A phenylalanine on a β-strand of the U6 snRNA-associated Sm-like protein LSm3 was the landmark of the site studied here, its ring met by side chains from CDR1 and CDR2 of a 121-residue nanobody. All structures and changes in binding were computed, not measured.

Target sequence: MADEVDQQQTTNTVEEPLDLIRLSLDERIYVKMRNDRELRGRLHAYDQHLNMILGDVEETVTTIEIDEETYEEIYKSTKRNIPMLFVRGDGVVLVAPPLRVG

Starting nanobody: QVQLVESGGGLVQAGGSLRLSCAASGYTDNILFMGWFRQAPGKEREGVAAMDSESGITLYADSVKGRFTISRDKGKNTVYLQMDSLKPEDTATYYCAAPVQLSSGDYSGHWGQGTQVTVSS

Predicted complex (target, then binder):
Amino acid sequence: MADEVDQQQTTNTVEEPLDLIRLSLDERIYVKMRNDRELRGRLHAYDQHLNMILGDVEETVTTIEIDEETYEEIYKSTKRNIPMLFVRGDGVVLVAPPLRVG
Amino acid sequence: QVQLVESGGGLVQAGGSLRLSCAASGYTDNILFMGWFRQAPGKEREGVAAMDSESGITLYADSVKGRFTISRDKGKNTVYLQMDSLKPEDTATYYCAAPVQLSSGDYSGHWGQGTQVTVSS
């Protein structure tokens, strides 16, 4: 008869992206954005809306072109280095912690 | 070319306040955001606060939330960092940063010379 103790707690999906980002503070992080844009950089700061400041960023943008003769999809990637970047959280698709590989 | 000039650093006792200023001059139309970083001796430079130039969205490091406030002067490329309830661990050189996107599409990061903040107990 004590059913009213079911106060809402965090849903099973609400905090998981922020937990991963918190563990990545001052470390490198992978961020996939909308528009086939991928970022790898050092996480300097973040907030609850997934806004982030990244440093020493490698940006990869992938575009698809159609070969006019074969009609095959051709994937092209452009990389650039960005010293500092403000990432708006509303464009973030996926975050991942850095891999620790020797 | 963008030039950044910080001011407002100094020596203050714990619990005190300081207000830092960063004035940007030169070709400022392409500034992506303005922000504050800090570096203590023997540590890496860390982000403190930032304001996105287009949207005005602000972002704070957890260690300063509720104590520091970033703000911007309307019509000027000047940002401020109001630092309240200062602690000894806030002791660092504070740098203003203003990254820009060049006409080539490449990015250039611009830093000020830094201003020292020392918080004594």

Numbering runs sequentially along each chain and follows no antibody scheme. The landmark, target F86, initially touched binder F33, A50, D52, I57 and L59. Nearby, target M84 lay against binder F33, F37, A97, P99 and W111. Each variant was made from the incumbent, the best design at that point.

## Variant 1: CDR2 and CDR3

The binder bearing D52G+P99G+G109K was predicted to stick to the target far worse than the starting design. Binder D52 had rested on target F86 and binder P99 on target M84, while binder G109 grazed target P83 and M84. The variant could not be placed reliably. Two new glycines may have loosened the loops, or the lysine may have crowded a nonpolar surface.

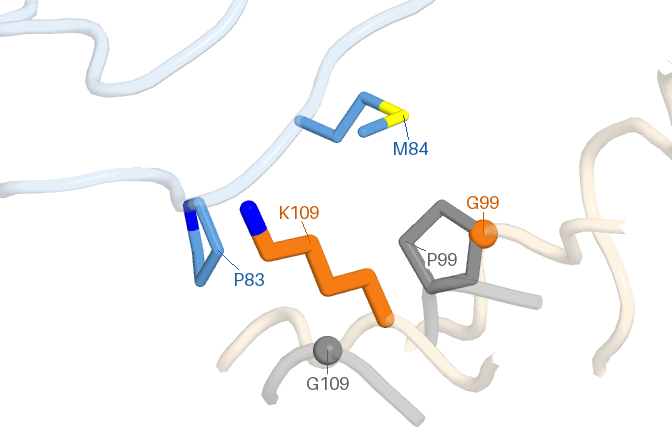
G109K and P99G near target P83 and M84, with old side chains in gray, new ones in orange and target residues in blue. Throughout, dashed lines are the polar contacts of just the one model drawn; the text counts only contacts that most of the models share.

## Variant 2: positions 55 and 59

The modelled interaction between the target and the S55T+L59E variant suffered greatly. Binder S55 had only brushed target R88, but binder L59 had nestled among target A45, Y46, D47, N51, M52, I53 and F86. No dependable pose emerged. Burying a carboxylate there, beside target D47, was the likelier fault.

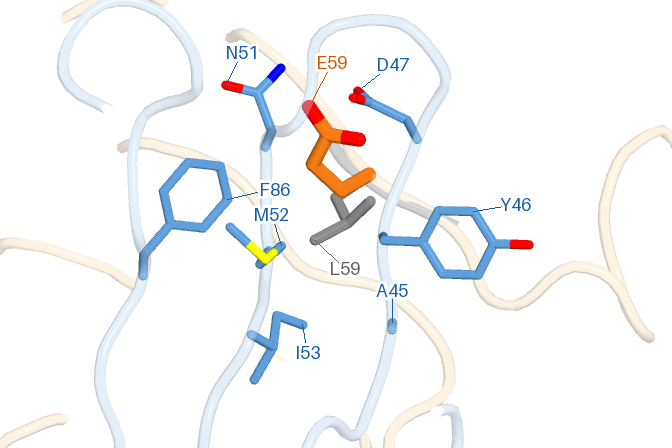
L59E laid onto the earlier pose, among target A45, Y46, D47, N51, M52, I53 and F86.

## Variant 3: two glutamines

F33Q+P99Q was flagged by the prediction as probably tighter than the incumbent, and was carried forward. Binder F33 had covered target M84, L85 and F86, of which the glutamine kept only F86. Binder Q99 merely skimmed target I82, M84 and L85, where proline had packed against M84.

Thinner local packing did not explain the gain, which may have come from resettling elsewhere. Binder D52 acquired a salt bridge to target R88, and binder F37 and W111 reached target G55 and P83, respectively, although some other contacts lapsed.

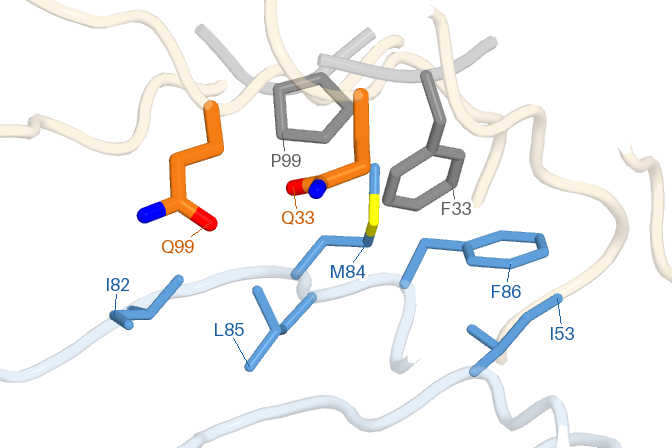
F33Q+P99Q beside target I53, I82, M84, L85 and F86.

## Variant 4: all three CDRs

Applied to this binder, G35F+I57L+G109A was predicted to be beneficial for binding, and the variant became the incumbent. Binder G35 had scarcely reached target M84, whereas the new ring lay against target I53, M84, L85 and F86. Binder A109 settled on target P83 and M84, and binder Q99 gained a hydrogen bond to the target M84 backbone. Binder L57 touched target F86 more lightly than isoleucine had. Filling a hydrophobic gap at position 35 was a plausible cause, though the substitutions were not tested separately.

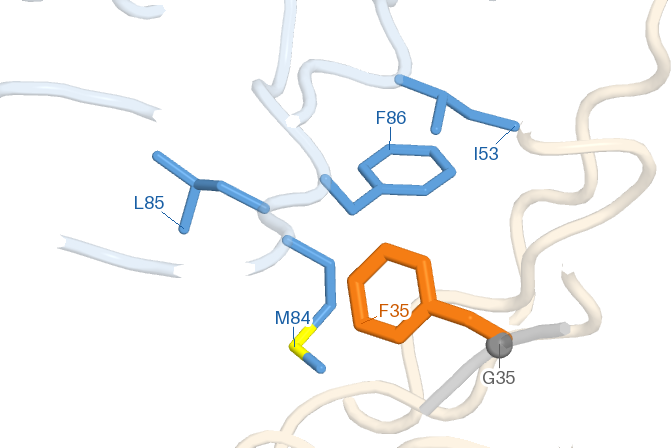
G35F beside target I53, M84, L85 and F86.

## Variant 5: two aromatic substitutions

F35Y+L59F, when placed in the incumbent, shifted predicted binding very unfavorably. Binder Y35 kept target I53 and M84 but gave up packing on L85 and F86, hydrogen-bonding to the F86 backbone instead. Binder Q33 lost its own bond to that backbone, suggesting that the hydroxyl had displaced it. Binder F59 retained the leucine's partners except target M52.

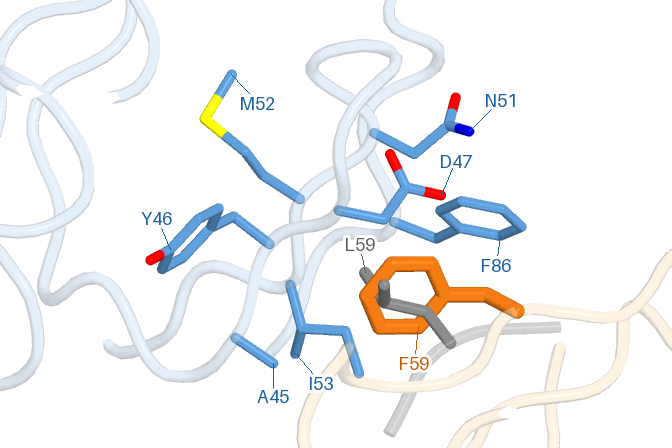
L59F among target A45, Y46, D47, N51, M52, I53 and F86.

## Variant 6: positions 50 and 55

The model suggested that A50V+S55G severely hindered recognition of the target. Binder V50 met target I53 and F86, as alanine had, while binder G55 lost the serine's faint touch on target R88. Binder Q33 also lost its hydrogen bond to target F86, and binder D52 its packing there. The branched valine may have nudged these neighbors out of place.

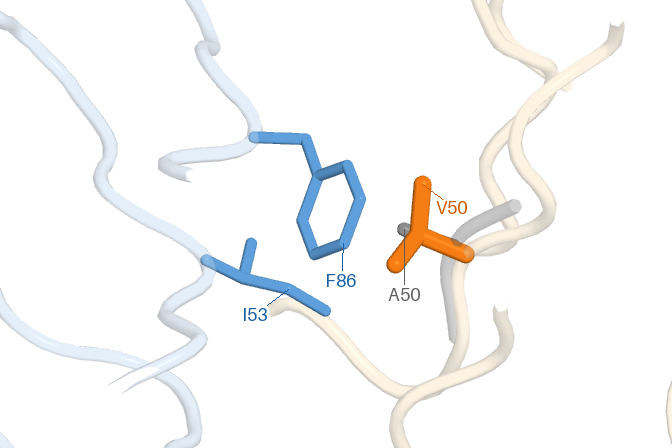
A50V beside target I53 and F86.

## Variant 7: redistributing bulk

The binder bearing F35G+L59F+A109L was expected to hold the target far more weakly than the incumbent. It lacked the ring that had covered target I53, M84, L85 and F86, and carried larger side chains at two positions already in contact. With no trustworthy pose, a cavity at one place and crowding at the others remained conjecture.

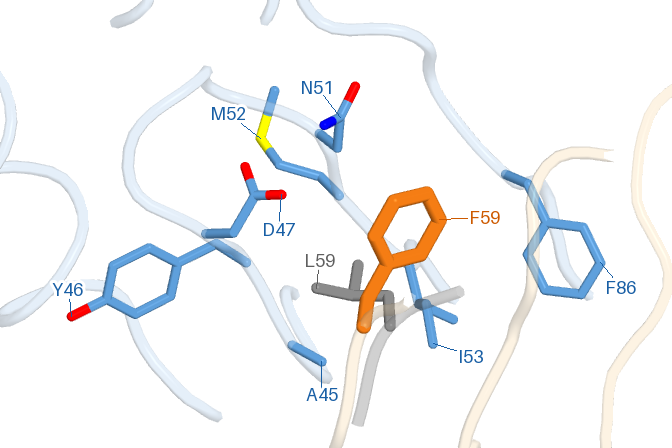
L59F with target A45, Y46, D47, N51, M52, I53 and F86.

## Variant 8: an amide at 59

The computed interaction between the target and the L59N variant suffered heavily. The leucine's broad contact, spanning target A45 to D47, N51 to I53 and F86, gave way to no well-defined arrangement. Asparagine resembles leucine in shape but is polar, so this lone substitution implied that the pocket needed a nonpolar occupant.

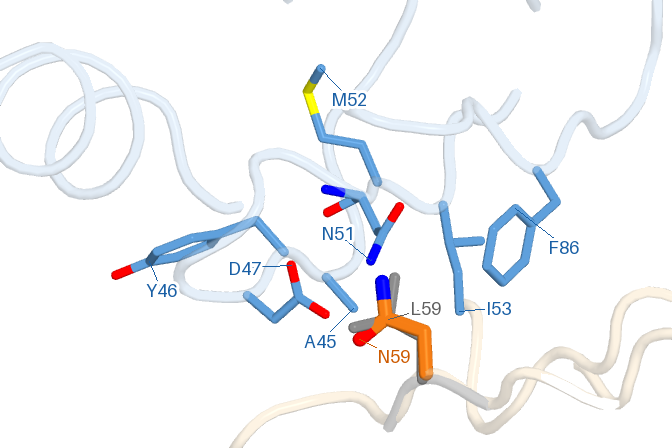
L59N laid onto the earlier pose, among target A45, Y46, D47, N51, M52, I53 and F86.

## Variant 9: positions 35 and 52

F35L+D52M was flagged by the prediction as probably much looser than the incumbent. Binder F35 and D52 had both leaned on target F86, and the variant found no convincing placement. Leucine may have been too small to replace the ring, while methionine removed a negative charge near target R88.

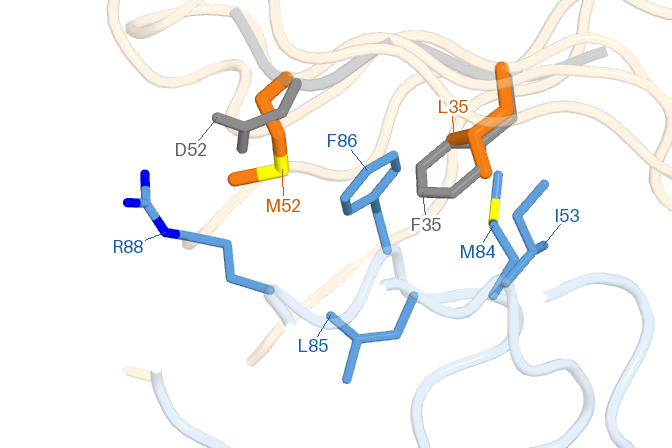
F35L+D52M beside target I53, M84, L85, F86 and R88.

## Variant 10: a branched chain at 35

Applied alone, F35I was predicted to be highly detrimental to binding. Isoleucine kept target M84 but lost I53, L85 and F86. The hydrogen bonds from binder Q33 and Q99 to the target backbone also disappeared. Hydrophobicity alone seemed insufficient: the reach and flat face of phenylalanine probably helped seat the neighboring glutamines as well.

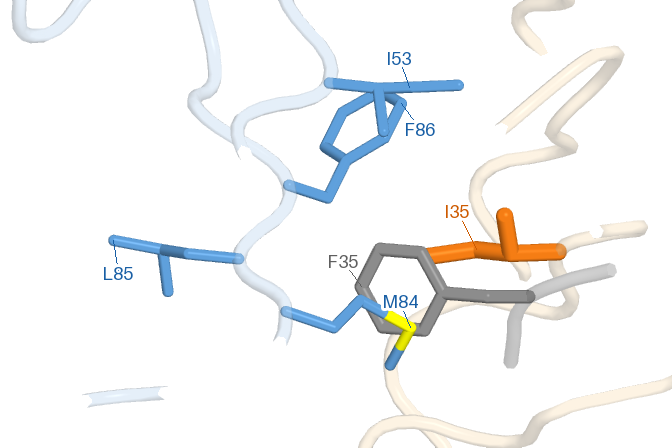
F35I beside target I53, M84, L85 and F86.

## Variant 11: within CDR3

Q99S+Y107D, when placed in the incumbent, shifted computed binding sharply for the worse. Binder Y107 had lain against target R80, and the aspartate formed a salt bridge with that arginine while packing on target I82. Binder S99, however, only grazed target M84 and lacked the glutamine's hydrogen bond to its backbone. That loss may have outweighed the new ion pair.

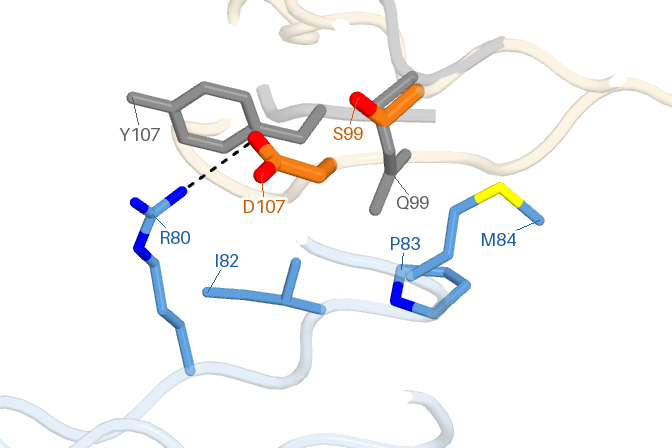
Q99S+Y107D near target R80, I82, P83 and M84, with the old binder laid onto the new pose.

## Variant 12: a shorter amide

The model suggested that Q33N hindered recognition of the target. Binder N33 still rested on target F86 but no longer hydrogen-bonded to its backbone, and binder E44 lost its packing against target R42. With one methylene fewer, the amide apparently fell short of its partner.

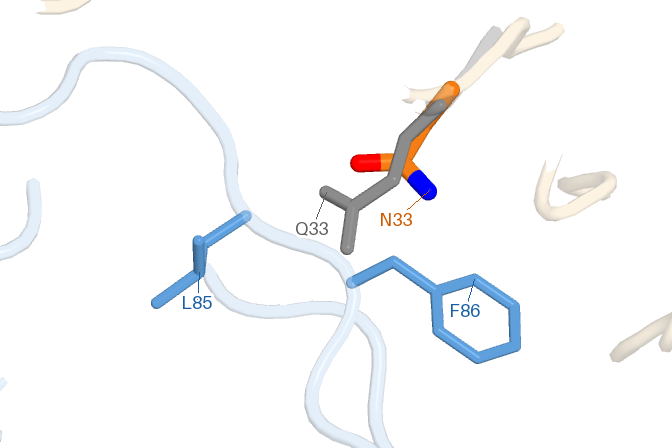
Q33N beside target L85 and F86.

## Variant 13: positions 35 and 107

The binder bearing F35R+Y107F was predicted to stick far less well than the incumbent, and its pose was uncertain. Binder position 107, previously against target R80, lost only a hydroxyl. The more probable cause was at binder position 35, where a charge that is costly to bury replaced the ring facing target I53, M84, L85 and F86.

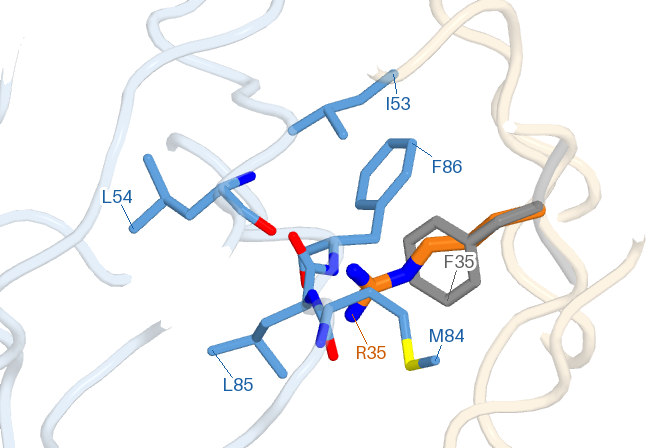
F35R laid onto the earlier pose, beside target I53, L54, M84, L85 and F86.

## Variant 14: an acid at 107

The modelled interaction between the target and the Y107E variant benefited, making this the new incumbent. Where tyrosine had packed against target R80, glutamate formed a salt bridge, and the other contacts held. Charge complementarity was the natural explanation. In hindsight, this cast suspicion on Q99S in variant 11, although the shorter aspartate used there need not have behaved like glutamate.

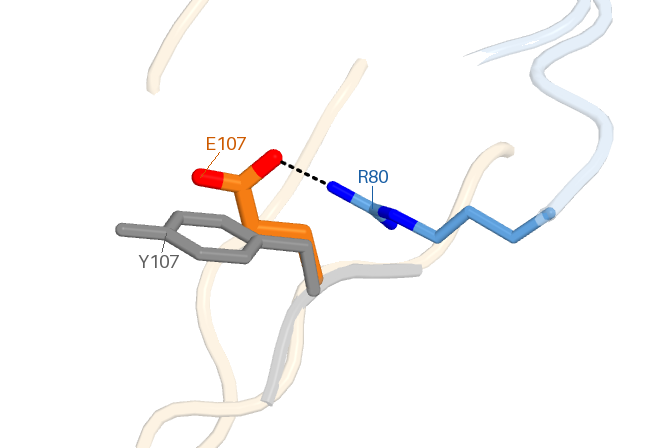
Y107E beside target R80.

## Variant 15: a ring at 59

L59F, now on its own, was flagged by the prediction as probably far looser than the incumbent. Leucine had fitted the pocket around target Y46, I53 and F86, but the variant yielded no reliable pose. Both side chains are nonpolar, so size or shape was the likely obstacle, and it may also have contributed in variants 5 and 7.

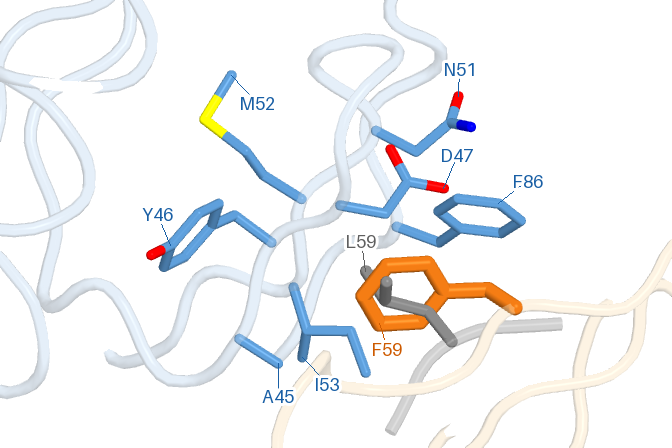
L59F beside target A45, Y46, D47, N51, M52, I53 and F86.

## Variant 16: positions 33 and 52

Applied to the incumbent, Q33H+D52N was predicted to be strongly detrimental to binding. Binder H33 stayed against target F86 without the hydrogen bond to its backbone. Binder D52 had packed on target F86 and formed a salt bridge with target R88, whereas neutral asparagine hardly reached the arginine. Binder E54 lost its bridge to R88 too. Binder Q99 switched its hydrogen bond from target M84 to F86, and binder E107 gained a bridge to target R37, but these apparently did not compensate.

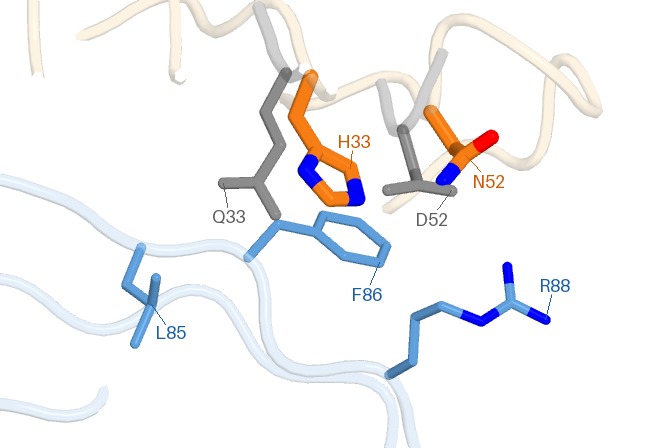
Q33H+D52N beside target L85, F86 and R88.

## What the predictions favored

The best design overall was variant 14, which carried F33Q+G35F+I57L+P99Q+Y107E+G109A. It was predicted to bind far better than the starting nanobody, with a confidently modelled interface.

Final sequence: QVQLVESGGGLVQAGGSLRLSCAASGYTDNILQMFWFRQAPGKEREGVAAMDSESGLTLYADSVKGRFTISRDKGKNTVYLQMDSLKPEDTATYYCAAQVQLSSGDESAHWGQGTQVTVSS

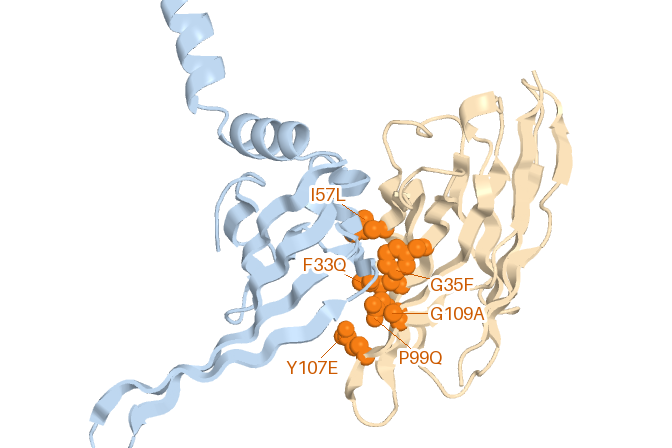
The whole final complex, with the target in pale blue, the binder in pale orange and side chains that differ from the start as orange spheres.

The predictions favored a closely fitted hydrophobic center, with binder F35 across target I53, M84, L85 and F86, and binder L59 in the adjoining pocket. Alanines at binder positions 50 and 109 and the framework rings F37 and W111 extended this packing, though their individual contributions were not isolated.

Around that center, they favored polar side chains of suitable length and charge. Binder Q33 and Q99 reached the backbone of target F86 and M84, respectively. Acids faced the target's arginines: binder E107 paired with R80, binder D52 and E54 with R88, and binder E44 with R42.

The clearest things to avoid, each tested alone, were asparagine or phenylalanine at binder position 59, isoleucine at 35 and, less severely, asparagine at 33. Combined substitutions also cautioned against burying a charge at 35 or 59, replacing the ring at 35 in other ways, enlarging 50, neutralizing 52 and shortening 99.